Biochemist: The target is a LuxR family transcriptional regulator from Actinomycetes, possibly just one domain, and the binder is a nanobody. Where is the site?

The target: MLGQQIVDDPCLTSDEIRLLAQIASGVTADVAARRLELSARTLRRRLRHICDRIGVNTPIEAVVWAARRQLI

The starting nanobody: QVQLQESGGGVVGPGGSLRLACAFSGRSEVIAINAWFRQTPGEERDFVAAIMWKYGQKSYGDFVEGRFTITRDNAKNTVNLQMNFLKPEDTADYYCAALTPLVYNYITMYWGQGTQVTVSS

Modelled complex:
């Protein structure tokens, strides 16, 4: 899908994929936030938005959802 | 390389219980998340449950409705799925999966061979 239309697929942006990859590494949201230089509140808010948009309940489920689709 | 083997499937009546186990071996020390999925013929695999190895956070699919519990056993290198109050619609092949972050955000998802659960009247 790279390079032909809008930079991001309607499902997840590159930044959102990066967030999920941090959670997939097995760390807490707080650790992931520090690594990404975000506040813990901002990271949790973005993860909640991802979960709501793809129809899952938790960041763990979002990681599994993304891994099945080879997005991460 | 991670190898997964499911066990514990079988036939049970409605309202019954089964305990599935997933044994993993090989380079299992890199597993970050274990999950269970289920599949009926002609359908995609549906998410059942997941657990993070390190901190033990759990997640369940909506259809679970509090009836299933995922747990891990570090000493036995297993992940278990306790299934209670089983319904005919829970009939499926159940698959264990492991997510391994091999190198800097590269994820590999490993699958077991599956174990059949049949809930019949």
């Amino acid at each position: 899908m790279l390079g032909q239309q809008i930079v991001d697929d309607p499902c997840l942006t590159s930044d959102e994929i990066r967030l999920l990859a941090q959670i997939a590494s097995g760390v807490t949201a707080d650790v992931a936030a520090r690594r990404l230089e975000l506040s813990a509140r901002t990271l949790r808010r973005r993860l909640r938005h991802i979960c709501d948009r793809i129809g899952v309940n938790t960041p763990i489920e979002a990681v599994v959802w993304a891994a099945r689709r080879q997005l991460i | 390389q991670v190898q997964l083997q499911e066990s514990g499937g079988g036939v049970v009546g409605p309202g019954g219980s089964l305990r599935l186990a997933c044994a993993f071996s090989g380079r299992s020390e890199v597993i970050a998340i274990n999950a269970w999925f289920r599949q009926t013929p002609g359908e995609e695999r549906d998410f059942v449950a997941a657990i993070m190895w390190k901190y033990g956070q759990k997640s369940y699919g909506d259809f679970v409705e509090g009836r299933f519990t995922i747990t891990r056993d570090n000493a036995k290198n297993t992940v278990n799925l306790q299934m209670n109050f089983l319904k005919p619609e829970d009939t499926a092949d159940y698959y264990c999966a492991a997510l391994t972050p091999l190198v800097y955000n590269y994820i590999t998802m490993y699958w077991g061979q599956g174990t059949q659960v049949t809930v019949s009247s």

Structural biologist: It spans helices and loops, around target residues 21 to 28 and 57 to 72. Numbering is sequential along each chain, not by an antibody scheme. All structures and binding effects here are computed, and none has been tested experimentally.

Biochemist: In the first trial, is glutamine in place of the binder's CDR2 Tyr55 a gain or a loss?

Structural biologist: Neither, by prediction. The ring rests against target Thr28, whereas glutamine hydrogen-bonds to the target's Gly26 backbone, apparently an even trade. The starting design remains the current lead.

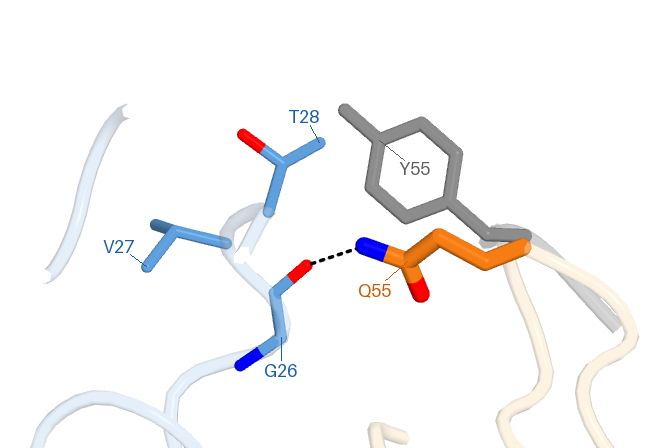
Glutamine in place of Tyr55 near target Gly26, Val27 and Thr28, with the old side chain gray, the new orange and the target blue. Dashes in these pictures mark polar contacts in a single prediction; the text counts only contacts that most of the models share.

Biochemist: Is binding better with phenylalanine in place of Tyr55 and, in CDR3, lysine in place of Pro101 and glutamate in place of Met109?

Structural biologist: No, it's predicted to be far worse. They originally touch target Thr28, Ser25, and Ala67 and Arg68, respectively. The variant has no reliable docked position, so I can't single out a cause.

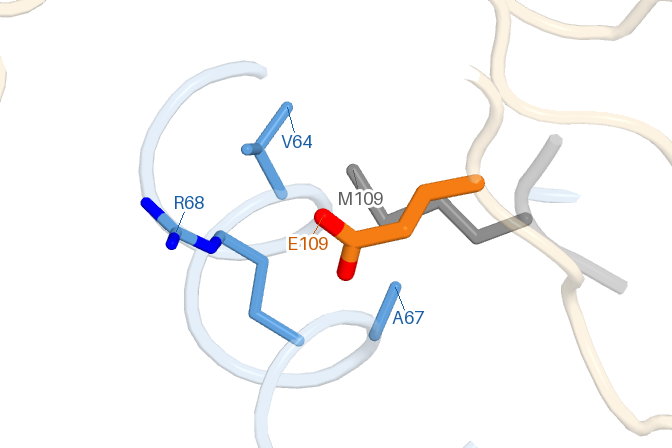
Glutamate in place of Met109, with target Val64, Ala67 and Arg68.

Biochemist: Does serine in place of Tyr55, with glycine in place of CDR3's Asn105, bind worse than the current lead?

Structural biologist: No, they're comparable in the model. Serine gives up target Thr28, and glycine only grazes target Ala21, where asparagine nestled. Neither original contact looks essential.

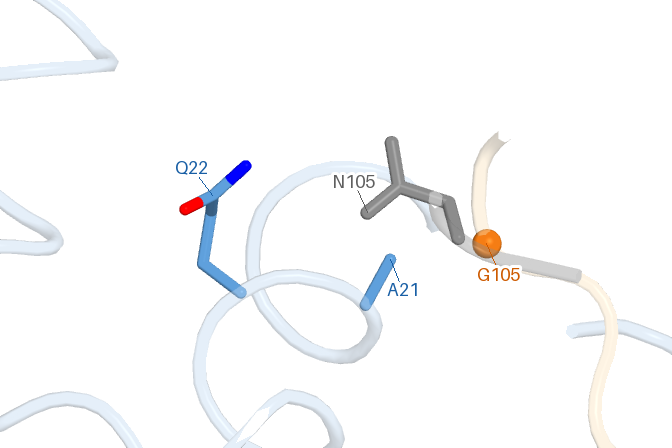
Glycine in place of Asn105, with target Ala21 and Gln22.

Biochemist: Are tyrosine in place of CDR1's Ala32, lysine in place of CDR2's Ser59 and glycine in place of Pro101 likely to hurt?

Structural biologist: Yes, a large loss is predicted. Ala32 skims target Ala24, Ser59 hydrogen-bonds to target Thr58, and Pro101 meets target Ser25. The variant docks too uncertainly to show what replaces those contacts.

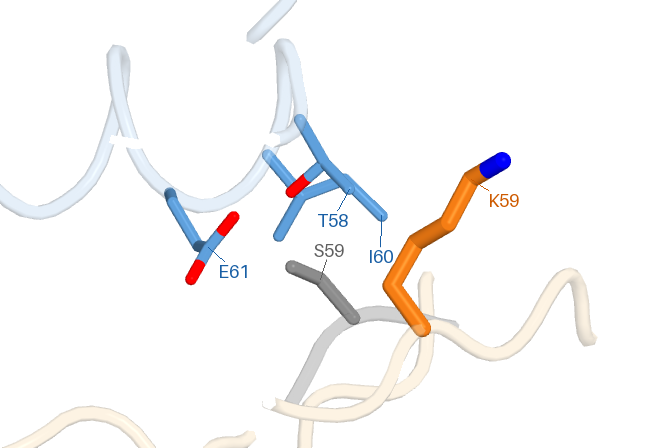
Lysine in place of Ser59, with target Thr58, Ile60 and Glu61.

Biochemist: Tell me whether phenylalanine in place of CDR3's Ile107 affects binding.

Structural biologist: It seems to: predicted binding improves. Isoleucine touches target Ala24 and Ile72. Phenylalanine keeps both, reaches target Ala21 and adds a backbone-to-backbone hydrogen bond with Ile72. The broad ring probably covers this nonpolar patch better. This becomes the current lead.

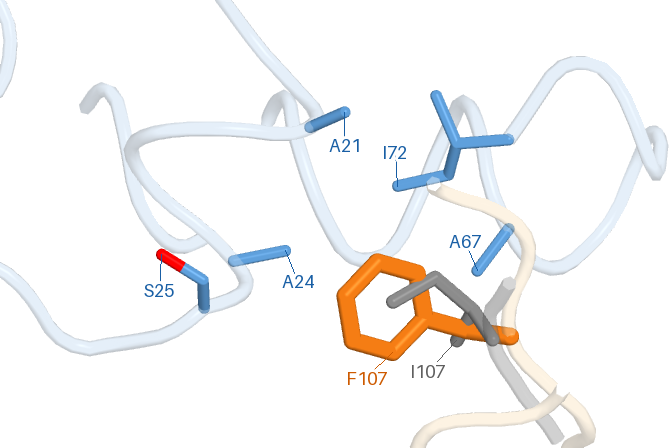
Phenylalanine in place of Ile107, with target Ala21, Ala24, Ser25 and Ile72.

Biochemist: Serine in place of CDR2's Lys58, glutamate in place of Ser59 and valine in place of CDR3's Leu99: gain or loss?

Structural biologist: A large predicted loss. Position 58 loses only a faint touch on target Ile60. Glutamate keeps the hydrogen bond to target Thr58 and adds one to Ile60's backbone, while valine still meets target Ala67. Binder Lys54 leaves target Gly26, but the contacts hardly explain such a drop.

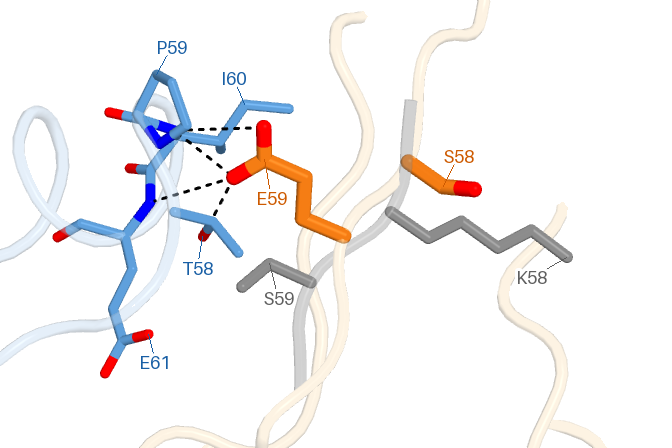
Glutamate in place of Ser59 and serine in place of Lys58, with target Thr58, Pro59, Ile60 and Glu61.

Biochemist: Is binding better with glutamine alone in place of Pro101?

Structural biologist: Not better; the prediction is about unchanged. Proline has no lasting contact in the current lead, and glutamine just brushes target Ser25. Binder Phe107 gains Ser25 but loses its backbone hydrogen bond.

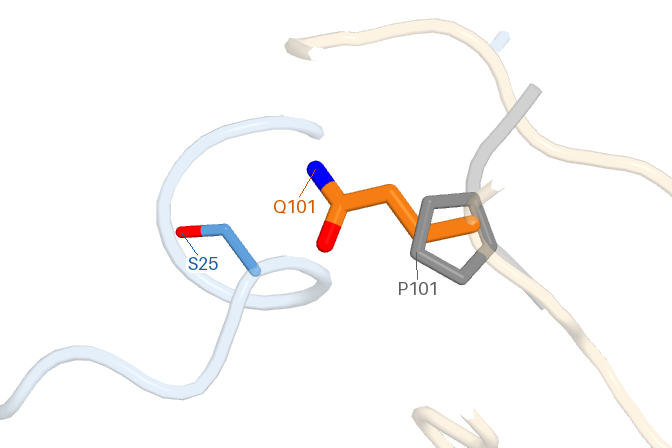
Glutamine in place of Pro101, with target Ser25.

Biochemist: Is a variant with threonine in place of Ala32, serine in place of CDR2's Lys54 and glycine in place of Asn105 worse than the current lead?

Structural biologist: No, it's predicted to be better, and all three carry forward. Threonine turns a glancing contact with target Ala24 into a hydrogen bond to its backbone. Serine bonds to the backbone of target Gly26, which lysine merely leaned on. Glycine loosens contact with target Ala21. The new bonds plausibly help, though no replacement is isolated.

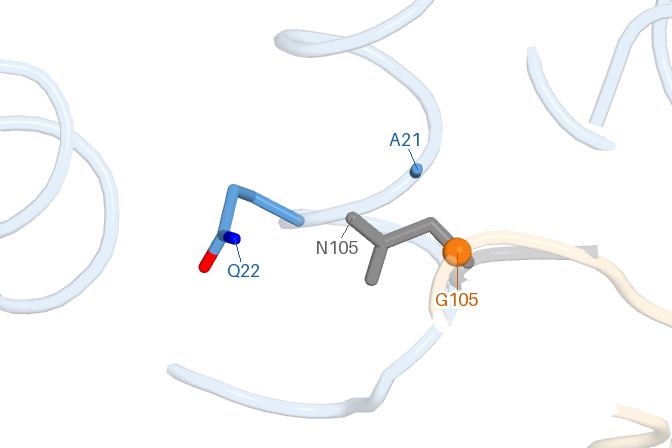
Glycine in place of Asn105, with target Ala21 and Gln22.

Biochemist: Would threonine in place of Tyr55, leucine in place of Ser59 and aspartate in place of Gly105 hurt?

Structural biologist: Yes, severely, by prediction. Threonine loses the ring's hold on target Val27 and Thr28. Leucine meets target Ile60 but cannot supply serine's hydrogen bond to Thr58. Aspartate stays marginal, like glycine. Binder framework residues Phe37 and Arg45 also release target Arg68, suggesting the nanobody shifts.

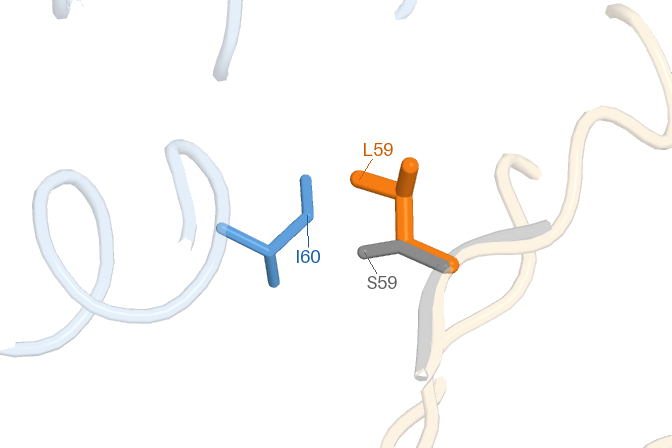
Leucine in place of Ser59 near target Ile60, with the old binder laid onto the new pose.

Biochemist: Does serine in place of Thr32, with aspartate in place of Phe107, affect binding?

Structural biologist: It seems to: modelled binding weakens. Serine preserves the bond to target Ala24. Aspartate touches only target Ile72, losing Ala21, Ala24, Ser25 and the backbone bond. A short, charged group probably suits this largely nonpolar patch poorly.

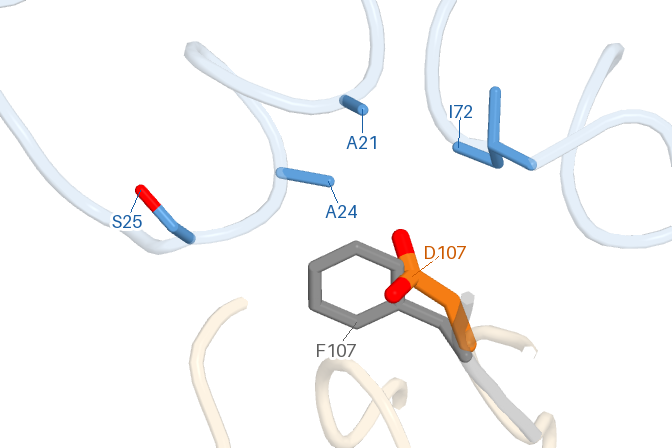
Aspartate in place of Phe107, with target Ala21, Ala24, Ser25 and Ile72.

Biochemist: Would phenylalanine in place of Leu99, with leucine in place of Phe107, be a gain or a loss?

Structural biologist: A large computed loss. Position 99 adds target Val64 to Ala67. Leucine at 107 keeps target Ala24, Ile72 and the backbone bond, trading Ala21 and Ser25 for Ala67. Shape may matter beyond greasiness, but either replacement could be responsible.

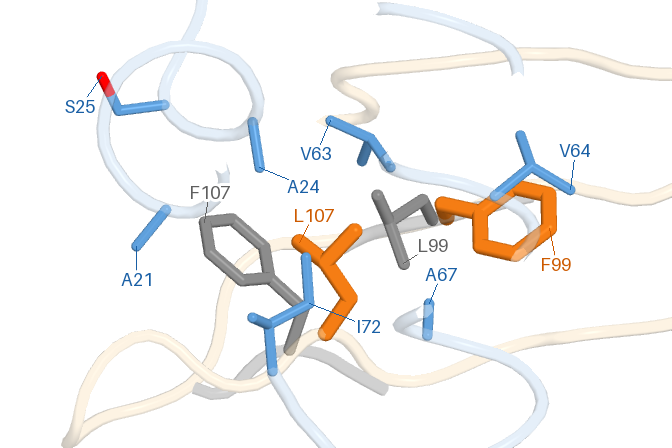
Leucine in place of Phe107 and phenylalanine in place of Leu99, with target Ala21, Ala24, Val64, Ala67 and Ile72.

Biochemist: Is binding better with tyrosine in place of Thr32, isoleucine in place of CDR2's Met52 and leucine in place of Phe107?

Structural biologist: No, it's expected to be much worse. Tyrosine lies against target Ala24 and Ser25 without threonine's hydrogen bond. Isoleucine keeps target Ile60 but loses Ile23, and leucine retains only target Ile72. Together they seem to loosen the grip around the target's Ala24.

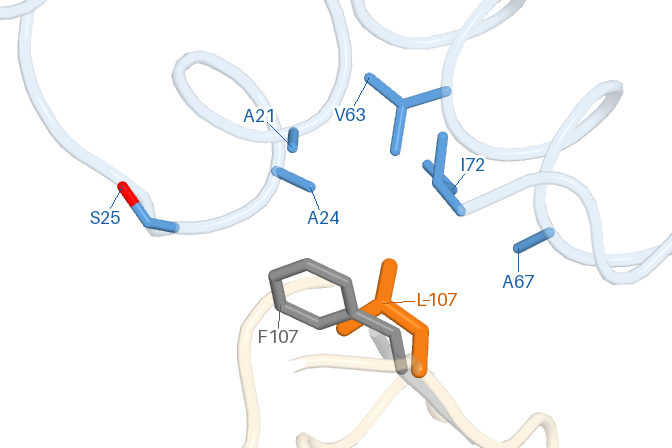
Leucine in place of Phe107, with target Ala21, Ala24, Ser25 and Ile72.

Biochemist: Does methionine in place of CDR1's Asn34, with glutamate in place of CDR2's Gln57, bind worse than the current lead?

Structural biologist: No, better by prediction, and both carry forward. Position 34 has no steady target contact either way. Glutamate settles against target Ile60, which glutamine only skimmed, while binder Ser59 gains Ile60 and Met52 gains target Gly26. CDR2 may sit more snugly, though an indirect effect of methionine is possible.

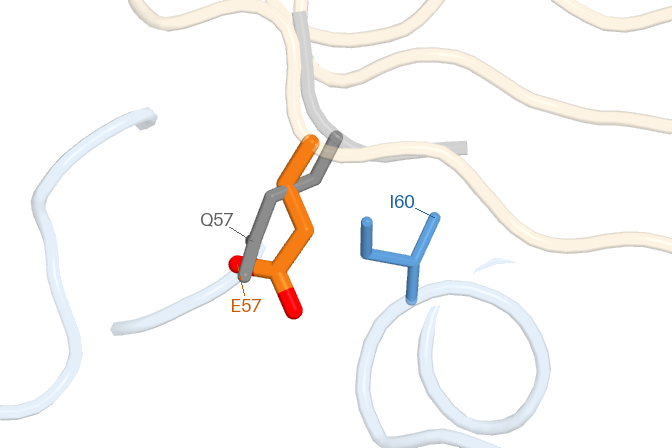
Glutamate in place of Gln57, with target Ile60.

Biochemist: Are aspartate in place of CDR1's Glu29 and glutamine in place of Pro101 likely to hurt?

Structural biologist: No, predicted binding stays about level. Position 29 remains off the interface. Glutamine reaches target Ser25, unlike proline, but binder Tyr106's contact and Phe107's backbone bond with target Ile72 disappear, perhaps offsetting that.

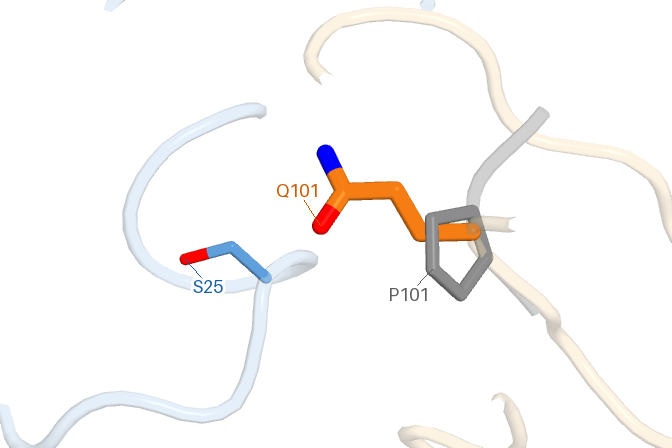
Glutamine in place of Pro101, with target Ser25.

Biochemist: Tell me whether tyrosine in place of CDR3's Thr108, with leucine in place of Met109, affects binding.

Structural biologist: It doesn't appear to in the model. Neither residue at 108 engages the target. Leucine keeps methionine's contact with target Arg68 and drops Ala67, apparently at little cost.

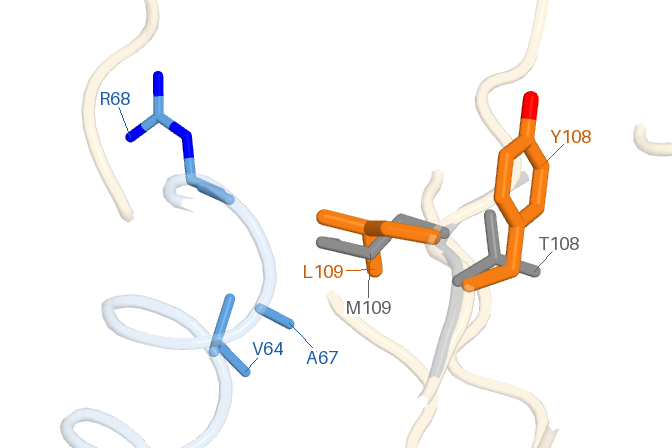
Leucine in place of Met109 and tyrosine in place of Thr108, with target Val64, Ala67 and Arg68.

Biochemist: Serine in place of Tyr55, with lysine in place of CDR3's Tyr106: gain or loss?

Structural biologist: Neither, as computed. Serine surrenders target Val27 and Thr28. Lysine keeps tyrosine's contact with target Ile72 and adds a hydrogen bond to the target's Leu71 backbone, which may compensate. The current lead stands.

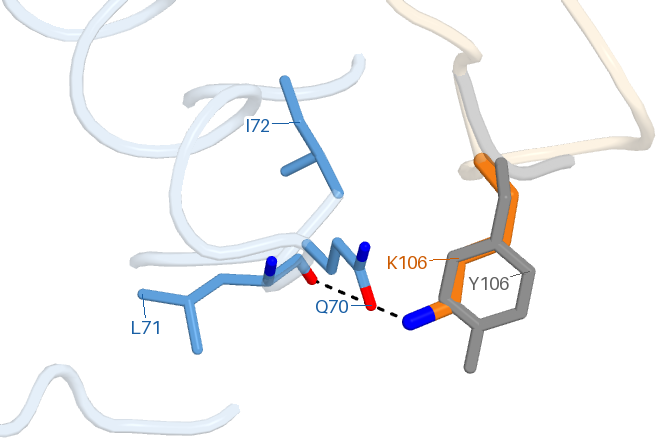
Lysine in place of Tyr106, with target Gln70, Leu71 and Ile72.

Biochemist: Which design is best overall?

Structural biologist: The one carrying Thr32, Met34, Ser54, Glu57, Gly105 and Phe107. It is predicted to bind far better than the start, with a confidently modelled interface.

Its sequence: QVQLQESGGGVVGPGGSLRLACAFSGRSEVITIMAWFRQTPGEERDFVAAIMWSYGEKSYGDFVEGRFTITRDNAKNTVNLQMNFLKPEDTADYYCAALTPLVYGYFTMYWGQGTQVTVSS

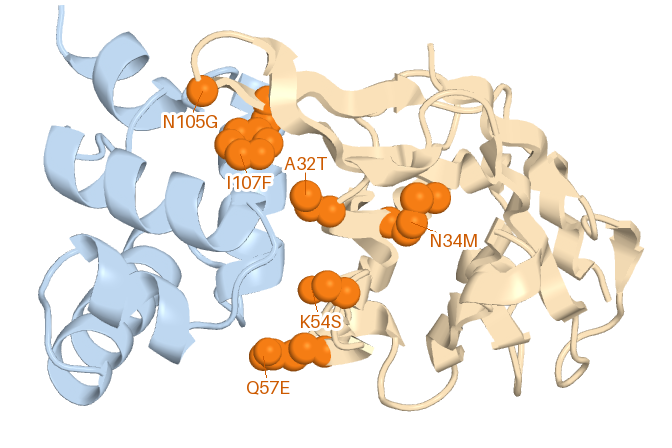
The final complex, with the target pale blue, the binder pale orange and side chains that differ from the start as orange spheres.

Biochemist: So what does this target want from a binder?

Structural biologist: The predictions favor phenylalanine at binder position 107, covering target Ala21, Ala24, Ser25 and Ile72; it is the only improvement isolated to one replacement. They also favor small hydroxyl side chains at binder positions 32, 54 and 59, hydrogen-bonding to the target's Ala24 backbone, Gly26 backbone and Thr58, respectively. Binder Ile33, Met52 and Glu57 gather around target Ile60. In the framework, Phe37 and Arg45 hold target Arg68, Phe47 meets target Glu61, and Asp62 bonds to target Asn57.

Binder positions 55, 101 and 105 tolerate some variety. The predictions argue against aspartate or leucine at 107, tyrosine at 32, and lysine, glutamate or leucine at 59, although each of those appears only alongside other replacements.